# Reshaping a minibinder against a bacterial cupin

The target is a Cupin 2 conserved barrel domain-containing protein from Gammaproteobacteria. Cupins are a large superfamily named for their barrel-shaped fold.

Target sequence: MSLQNILQTFAVINPNKQVSTEIADSSLYQRLNEDYNSFKGCELVSCYTFDKDWDSWEIHPAGDELVILMSGLVTFVIESGVETRETCLSKPGDYVVVPKGHWHTARLSKSSTVLFITPGEDTQHRSA

The binder is a 63-residue minibinder with three helices at the interface. Its helix 1 lies near the target's C-terminal stretch, around His125 to Ser127. The loop after it, residues 13 to 17, reaches toward the target's Tyr29, Leu32, Asn33, Phe39 and Leu44. Helix 2 meets a patch that is both aromatic and acidic, with the target's Tyr48, Phe50, Trp54 and Phe116 close to Asp55, Glu58 and Glu65. Helix 3 runs past the target's Ser26 and Tyr29.

Starting binder: SYADVLNFLSDHGFGFKAYKPLASSDVELKKEFLEQAYNFMIEKGADPELIEKVKEEIEELDQ

This is the structural model for those sequences.
């Protein structure tokens, strides 16, 4: 296995704890869609840079998500029943767990790079 | 918001984290994702209004 950089090459952890590397190129999402049995039991390890608030909420019904700050300053807003919690990630290495089945979004104070470990099966979205 | 687009993609098995690439500041990643989404939505017979939203976003990224 060669050296990889999570900013350019993502990773999929399958249900058997085997890791596939996935270069973030023009066919990435086609491969994620086609190659992993509808992502059943899989986790995506991905890394993105954001510079503005998300305009949608996400929910991951298949499991917990890890959200880890690599650089910048970002606040994740997570619903729990009728309440919301805000968690500000401000130092590299800060992380939060988004519990399975909880709507969440992000608000950014500045350009931020974030590492995600996401159970992608059946992920849904709604408008902010 | 692209929630209806993202839910169509997710419901038909296209990419499990469609929103994160759309939220990214990486223009090339967003454009490449949107081009794949466009082709997929045509193949699966999505509502023409939703397809047009994706096409317009791609055109905005080319400017």
């Amino acid at each position: 296995m060669s050296l990889q950089n999570i900013l350019q090459t993502f990773a999929v952890i399958n249900p058997n704890k085997q890791v596939s590397t996935e270069i973030a190129d023009s066919s990435l999402y086609q491969r994620l869609n086609e190659d992993y049995n509808s992502f059943k039991g899989c986790e995506l390890v991905s890394c993105y840079t954001f510079d503005k608030d998300w305009d949608s909420w996400e929910i991951h019904p298949a499991g917990d998500e890890l959200v880890i700050l690599m650089s910048g300053l970002v606040t994740f807003v997570i619903e729990s029943g009728v309440e919301t919690r805000e968690t500000c990630l401000s130092k590299p290495g800060d992380y939060v767990v988004v519990p399975k089945g909880h709507w969440h979004t992000a608000r950014l104070s500045k350009s931020s790079t974030v590492l995600f470990i996401t159970p992608g099966e059946d992920t849904q979205h709604r408008s902010a | 918001s692209y929630a209806d687009v993202l839910n169509f993609l997710s419901d038909h098995g296209f990419g499990f984290k469609a929103y994160k690439p759309l939220a990214s500041s990486d223009v090339e990643l967003k454009k490449e994702f949107l081009e794949q989404a466009y082709n997929f939505m045509i193949e699966k017979g999505a509502d023409p209004e939703l397809i047009e939203k994706v096409k317009e976003e791609i055109e905005e990224l080319d400017q």

The structures and the binding effects described here all come from computation; they are reasonable guesses by a model, and nothing was measured.

Each design below changed the running best, which at first was the starting binder.

## 1. Ser1→His

The first mutation was Ser1→His, in the loop ahead of helix 1. Ser1 hydrogen-bonded to the target's Ser56 and Ser127 and packed against Ser127.

Ser1→His was predicted to render the binder about as potent at binding the target as before, so the running best was unchanged. His1 made only light contact with the target's Asp55 and Ser127, and both hydrogen bonds were gone. At the very end of the chain, those bonds may have counted for little in this version of the binder.

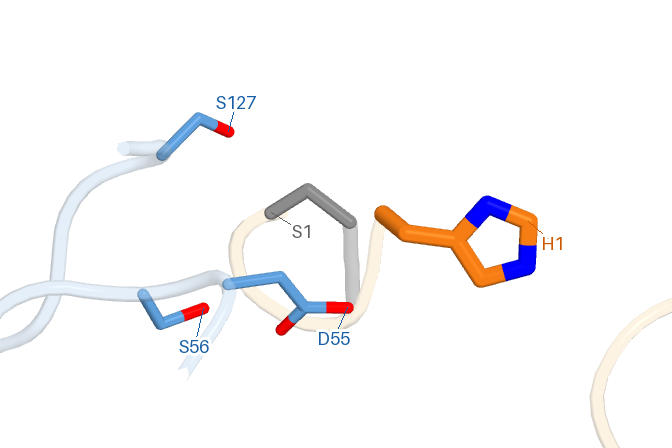
Close-up of Ser1→His with the target's Asp55, Ser56 and Ser127; here and in later close-ups the old side chain is gray, the new one orange and the target's residues blue. Only one of the repeated predictions is pictured each time, with dashes for its possible hydrogen bonds; the text follows the consensus of the predictions, so the two can differ.

## 2. Ser10→Phe/Ala23→Ser

This design paired Ser10→Phe on helix 1 with Ala23→Ser on helix 2. The side chain of Ser10 hydrogen-bonded to the backbone of the target's Thr123, while Ala23 packed on the target's Phe50 and Trp54.

For the double variant, predicted target affinity was lower than that of the running best, which stayed in place. The model could not settle either new side chain into a dependable position, so the contacts explain little, and the pair does not show which mutation did the harm.

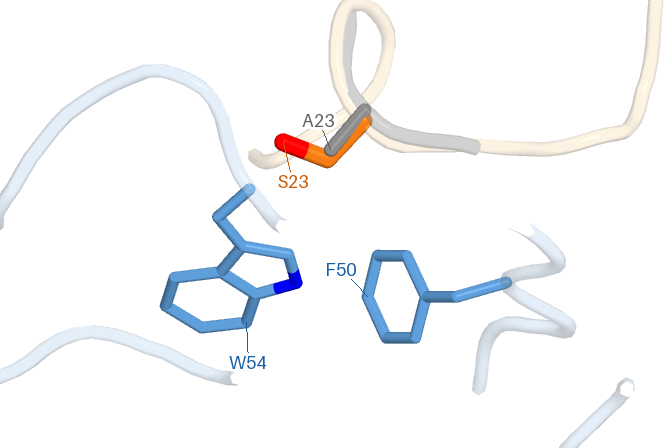
Close-up of Ala23→Ser with the target's Phe50 and Trp54.

## 3. Phe40→Tyr

Phe40→Tyr added a hydroxyl group to a residue on helix 3 that had no lasting contact with the target.

Against the target, the Phe40→Tyr variant was predicted to perform about on par with the running best, and it was not carried forward. Tyr40 found no stable partner on the target either. The likely reason is simple: a polar group added away from the interface has little to act on.

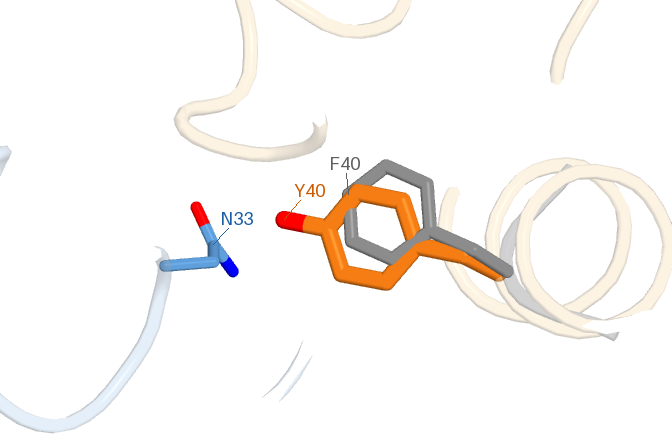
Close-up of Phe40→Tyr with the target's Asn33.

## 4. Ala23→Met/Glu32→Met

Here Ala23→Met on helix 2 was joined with Glu32→Met on helix 3. Ala23 packed on the target's Phe50 and Trp54. Glu32 packed on the target's Ser26, and its side chain hydrogen-bonded to that residue's backbone.

Relative to the running best, the pair was predicted to make the interaction with the target neither clearly stronger nor clearly weaker, and the running best stood. Met23 kept the contacts with Phe50 and Trp54, and Met32 spread over the target's Ala24, Asp25 and Ser26 without the hydrogen bond. Methionine is nonpolar, as alanine is, which probably let it sit acceptably against the aromatic rings.

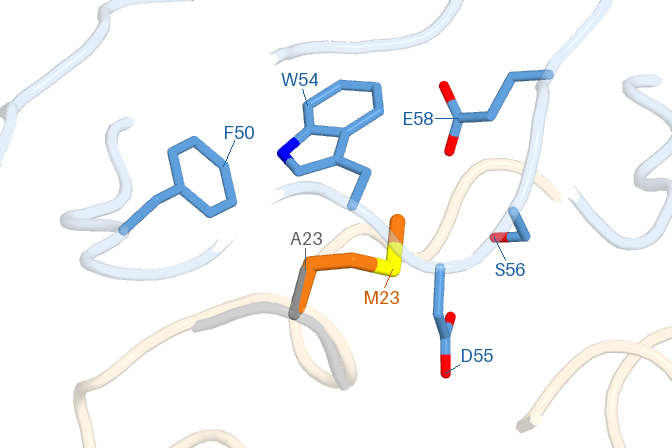
Close-up of Ala23→Met with the target's Phe50, Trp54, Asp55, Ser56 and Glu58.

## 5. Glu32→Arg

Glu32→Arg reversed the charge at the same helix 3 position, where Glu32 contacted the target's Ser26 as before.

The mutation was predicted to render the binder roughly as potent as the running best, which was kept. The Arg32 side chain hydrogen-bonded to the backbone of the target's Ala24 and packed on Asp25 and Ser26. One polar contact was exchanged for another, which may be why so little changed.

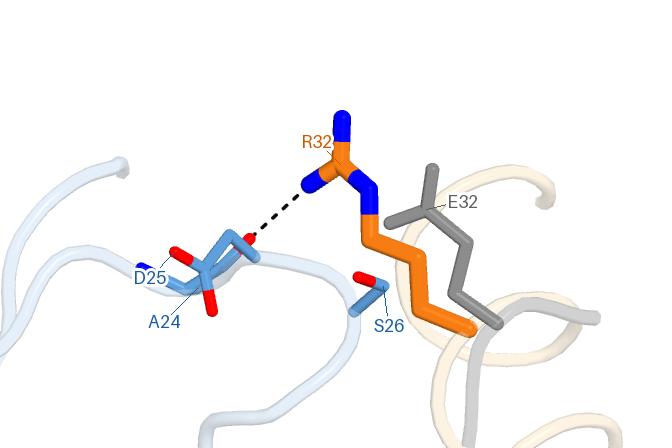
Close-up of Glu32→Arg with the target's Ala24, Asp25 and Ser26.

## 6. Lys17→Met/Asn39→Glu

This design combined Lys17→Met, in the loop before helix 2, with Asn39→Glu on helix 3. Lys17 formed a salt bridge with the target's Glu65 and both hydrogen-bonded to and packed on Thr118. Asn39 had no lasting contact with the target.

For this variant, predicted target affinity was higher than that of the running best, so Met17 and Glu39 were both carried forward. Met17 gave up the salt bridge, packed on the target's Tyr29 and made a backbone hydrogen bond to His125. Nearby, Phe14 gained packing on the target's Gln30 and Asn33. A nonpolar side chain beside Tyr29 is a plausible source of the gain. Glu39 still touched nothing steadily, but the two mutations were never separated.

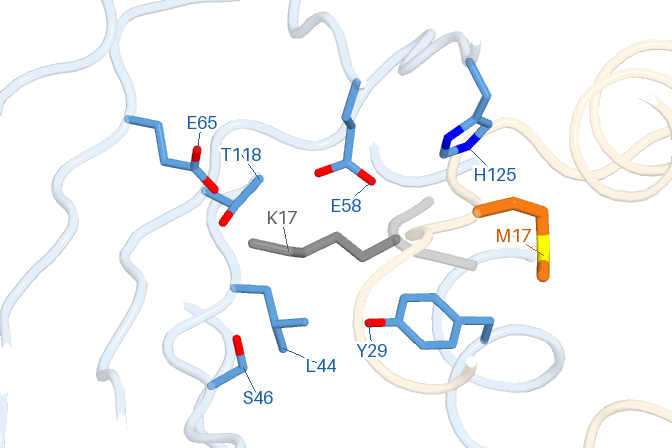
Close-up of Lys17→Met with the target's Tyr29, Leu44, Ser46, Glu58, Glu65, Thr118 and His125.

## 7. Ser1→His

Ser1→His was tried again, now alongside Met17 and Glu39. In this running best, Ser1 hydrogen-bonded to the target's Ser127 and packed on it.

Against the target, the variant was predicted to perform worse than the running best, and Ser1 was retained. His1 only grazed the target's Asp55. Farther away, Phe16 lost its backbone hydrogen bond to the target's Asn33. The lost Ser127 contact may have contributed, but a similar loss cost little in the starting binder, so the contacts do not explain the difference.

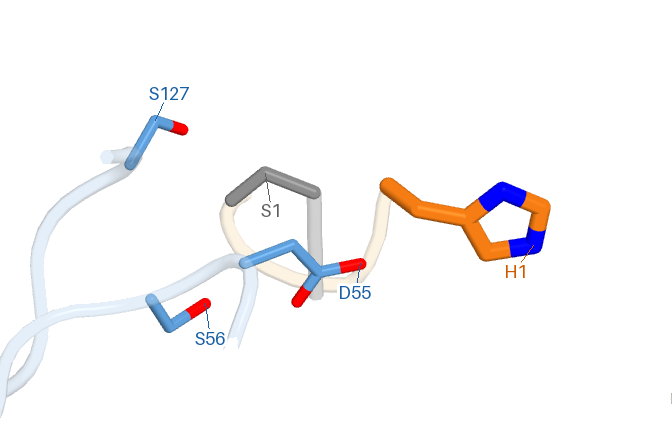
Close-up of Ser1→His with the target's Asp55, Ser56 and Ser127.

## 8. Tyr19→Arg/Ser24→Asp

Both mutations, Tyr19→Arg and Ser24→Asp, fell on helix 2 or at its end. Tyr19 packed on the target's Trp54 and Ser56, and its side chain hydrogen-bonded to Asp55. Ser24 lightly touched the target's Tyr48, Thr49 and Phe50.

Relative to the running best, the pair was predicted to make the interaction with the target much weaker, and neither mutation was kept. Arg19 still packed on Trp54 and formed a salt bridge with Asp55, but it lost the contact with Ser56. Asp24 touched only Tyr48 and Thr49, and lightly. The new charge pair probably did not replace what the aromatic, hydrogen-bonding tyrosine had offered, although Asp24 may share the blame.

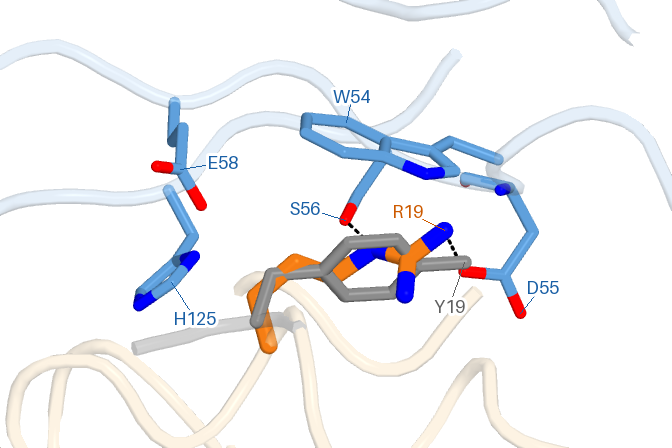
Close-up of Tyr19→Arg with the target's Trp54, Asp55, Ser56, Glu58 and His125.

## 9. Ala23→Ser

Ala23→Ser was now tested alone. Ala23 again packed on the target's Phe50 and Trp54.

The mutation was predicted to render the binder less potent at binding the target, and Ala23 stayed. Ser23 kept its contact with Phe50 but lost Trp54. A hydroxyl group facing aromatic rings, with no hydrogen-bonding partner seen, is a likely reason. The result suggests that Ser23 also contributed to the earlier loss alongside Phe10, without showing what Phe10 did.

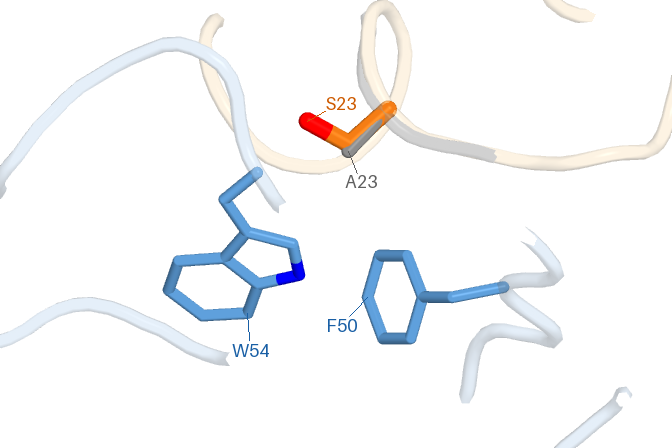
Close-up of Ala23→Ser with the target's Phe50 and Trp54.

## 10. Leu6→Phe/Phe16→Ile

This design enlarged one nonpolar residue, Leu6→Phe on helix 1, and trimmed another, Phe16→Ile in the loop. Leu6 packed on the target's His125. Phe16 packed on the target's Tyr29, Leu32, Phe39, Leu44, Thr118, Gly120 and Thr123, and its backbone hydrogen-bonded to Asn33.

For the double variant, predicted target affinity was lower than that of the running best, which remained. Phe6 still packed on His125, whereas Ile16 reached only Leu32, Phe39 and Gly120. Isoleucine is smaller and has no aromatic ring, so it probably filled the site less well, though the mutations were not tested apart.

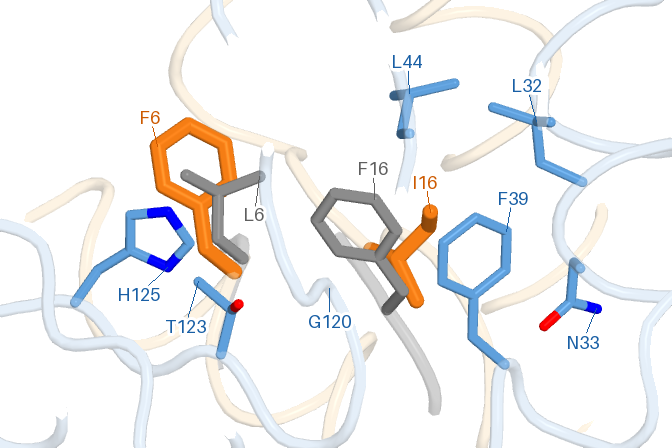
Close-up of Leu6→Phe/Phe16→Ile with the target's Leu32, Asn33, Phe39, Leu44, Gly120, Thr123 and His125.

## 11. Phe14→Gln/Ala23→Gln

Two glutamines came in together: Phe14→Gln in the loop and Ala23→Gln on helix 2. Phe14 packed on the target's Tyr29, Gln30 and Asn33, and Ala23 on Phe50 and Trp54.

Against the target, this variant was predicted to perform far worse than the running best, and both original residues were kept. Gln14 only brushed the target's Asn33. Gln23 held its packing and even gained hydrogen bonds to Asp55 and Ser56. The new polar contacts evidently did not compensate, and the loss of Phe14's aromatic bulk is a likely part of the reason.

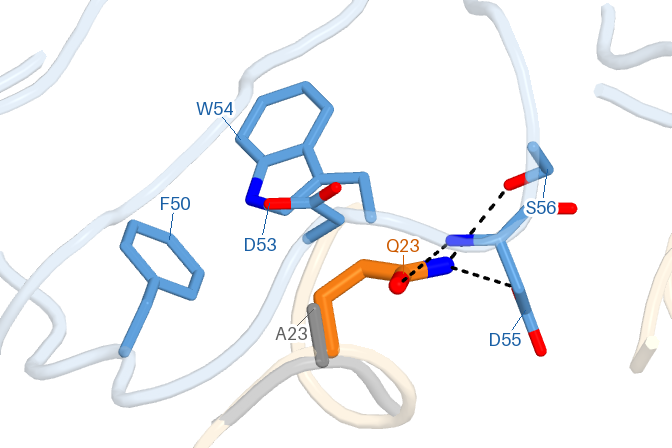
Close-up of Ala23→Gln with the target's Phe50, Asp53, Trp54, Asp55 and Ser56.

## 12. Pro21→Leu

Pro21→Leu changed a residue on helix 2 that packed on the target's Tyr29 and Tyr48.

Relative to the running best, the mutation was predicted to make the interaction with the target stronger, so Leu21 joined Met17 and Glu39. Leu21 itself packed only on Tyr29. Elsewhere, Gly13 gained a backbone hydrogen bond to the target's Asn33, and Met17 gained packing on Phe39, while Phe14 lost Tyr29 and Asn33. Leucine keeps a nonpolar surface against Tyr29, but its own contacts did not grow and do not account for the improvement.

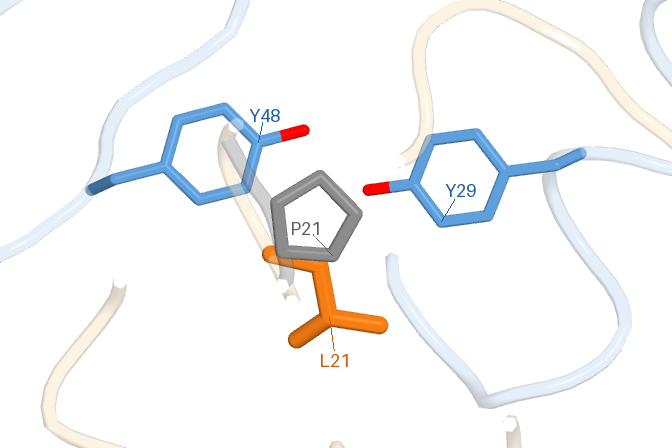
Close-up of Pro21→Leu with the target's Tyr29 and Tyr48.

## 13. Gly15→Leu/Leu21→Gln

This design joined Gly15→Leu in the loop with Leu21→Gln on helix 2. Gly15 lightly touched the target's Tyr29 and Gln30, and Leu21 packed on Tyr29.

The pair was predicted to render the binder far less potent at binding the target, and the running best was unchanged. Yet Leu15 packed on Tyr29, and Gln21 packed on Tyr29 and Tyr48, with its side chain hydrogen-bonded to the backbone of the target's Asp25. The local contacts do not explain so large a loss. A bulky side chain replacing glycine may have strained the loop, but the pair cannot confirm it.

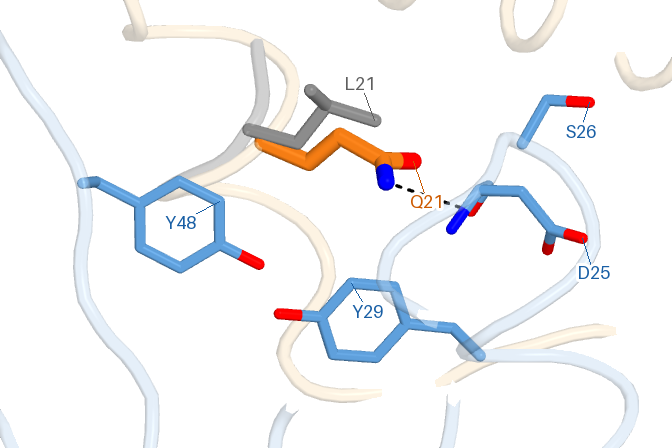
Close-up of Leu21→Gln with the target's Asp25, Ser26, Tyr29 and Tyr48.

## 14. Glu32→Lys

Glu32→Lys returned to helix 3, where Glu32 now only lightly touched the target's Ser26.

For this variant, predicted target affinity was similar to that of the running best, and Glu32 was kept. Lys32 packed on Ser26, while Gln36 lost its hydrogen bond to the target's Gln30. The charge at this position seems to matter little, probably because no charged partner engages it.

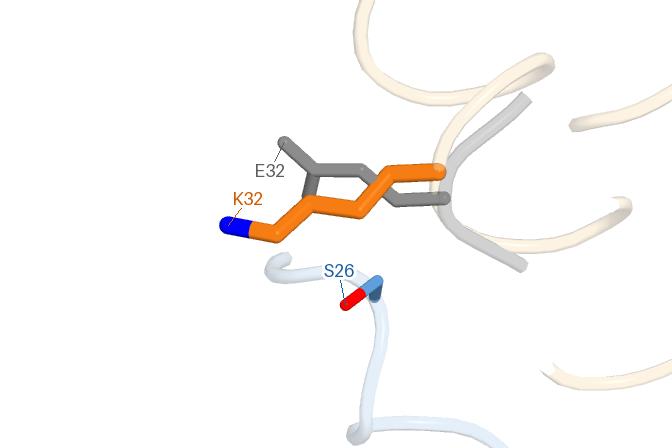
Close-up of Glu32→Lys with the target's Ser26.

## 15. Gly13→Pro

Gly13→Pro altered the loop after helix 1, where the backbone of Gly13 hydrogen-bonded to the target's Asn33.

Against the target, the variant was predicted to perform worse than the running best, and Gly13 stayed. Pro13 packed on Asn33, but the hydrogen bond was gone. Rigid proline is probably a poor substitute where the backbone itself makes the contact.

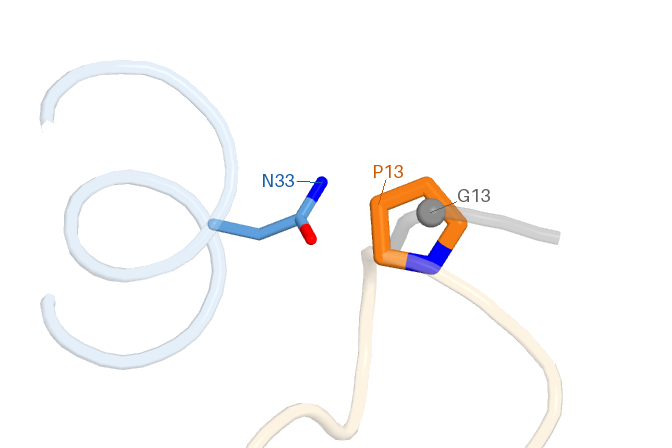
Close-up of Gly13→Pro with the target's Asn33.

## 16. Tyr2→Phe/Lys20→Arg

Tyr2→Phe on helix 1 was paired with Lys20→Arg on helix 2. Tyr2 lightly touched the target's Asp55 and Ser56. Lys20 formed salt bridges with Glu58 and Glu65 and packed on Tyr48, Phe50, Trp54 and Phe116.

Relative to the running best, the pair was predicted to make the interaction with the target weaker, and neither mutation was kept. Phe2 still grazed Asp55. Arg20 preserved both salt bridges and gained a hydrogen bond to the target's His60, but it lost Phe50. These contacts give no clear reason for the decline.

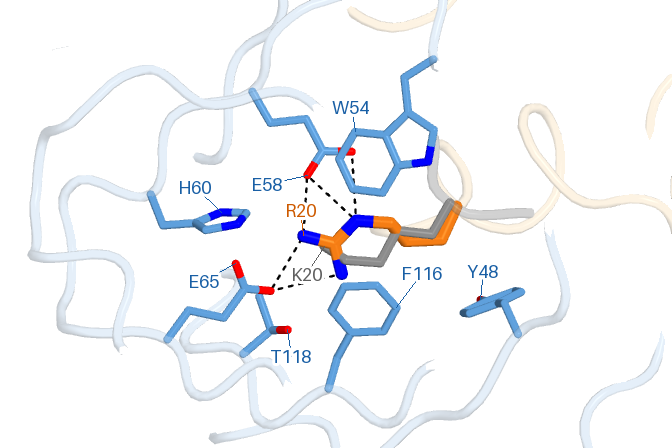
Close-up of Lys20→Arg with the target's Tyr48, Trp54, Glu58, His60, Glu65, Phe116 and Thr118.

## 17. Ala3→Ser/Gln36→Ile

The last design combined Ala3→Ser on helix 1 with Gln36→Ile on helix 3. Ala3 packed on the target's His125 and Arg126. Gln36 hydrogen-bonded to Ser26 and Gln30 and packed on Ser26.

The pair was predicted to render the binder about as potent as the running best, which therefore stood. Ser3 kept its packing and added a hydrogen bond to the target's Ser127, while Ile36 kept only the packing on Ser26. A polar contact gained at one site and others lost at the second may roughly have cancelled.

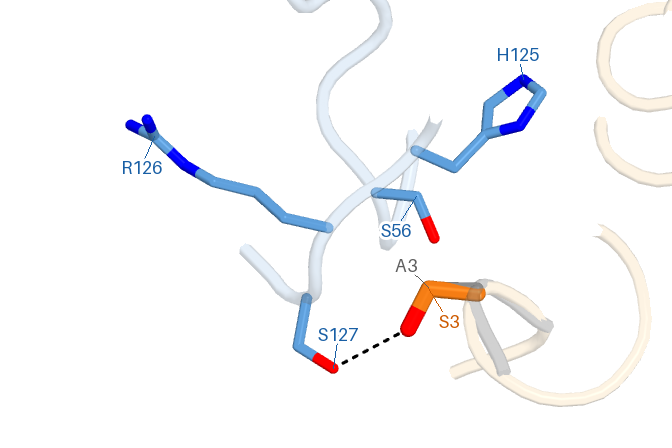
Close-up of Ala3→Ser with the target's Ser56, His125, Arg126 and Ser127.

## The final binder

The overall best was the design carrying Lys17→Met, Asn39→Glu and Pro21→Leu. Its predicted binding was far better than that of the starting binder.

Final binder: SYADVLNFLSDHGFGFMAYKLLASSDVELKKEFLEQAYEFMIEKGADPELIEKVKEEIEELDQ

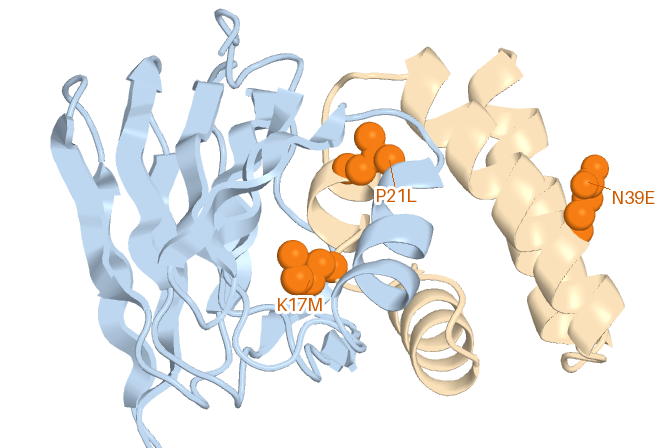
The whole final complex, with the target in pale blue, the binder in pale orange, and the side chains that differ from the start as orange spheres.

## What this target wants from a binder

The predictions favor a nonpolar and aromatic core with a few well-placed polar contacts. In the loop, Phe14 and Phe16 appear to need their aromatic bulk near the target's Tyr29 to Phe39, although each was replaced only alongside another mutation. Methionine at 17 looks better than lysine, with the caveat that it arrived together with Glu39. Leucine at 21 was favored over proline on its own evidence; glutamine there came with a large predicted loss, but in company with Leu15.

On helix 2, Tyr19 is best kept for its combination of ring and hydrogen bonds at the target's Trp54 and Asp55. Lys20 suits the acidic pair Glu58 and Glu65, and arginine offered no predicted advantage in the one pair that included it. Position 23 wants a nonpolar side chain against Phe50 and Trp54: alanine served well, methionine seemed tolerable in a pair, and serine alone was worse.

Gly13 should stay flexible so that its backbone can meet the target's Asn33, and filling Gly15 looks risky. Position 32 accepted glutamate, arginine and lysine about equally, so it is a poor place to seek gains but a reasonable one to adjust other properties. Above all, the predictions advise against placing polar groups on the aromatic patches, even where they can form new hydrogen bonds.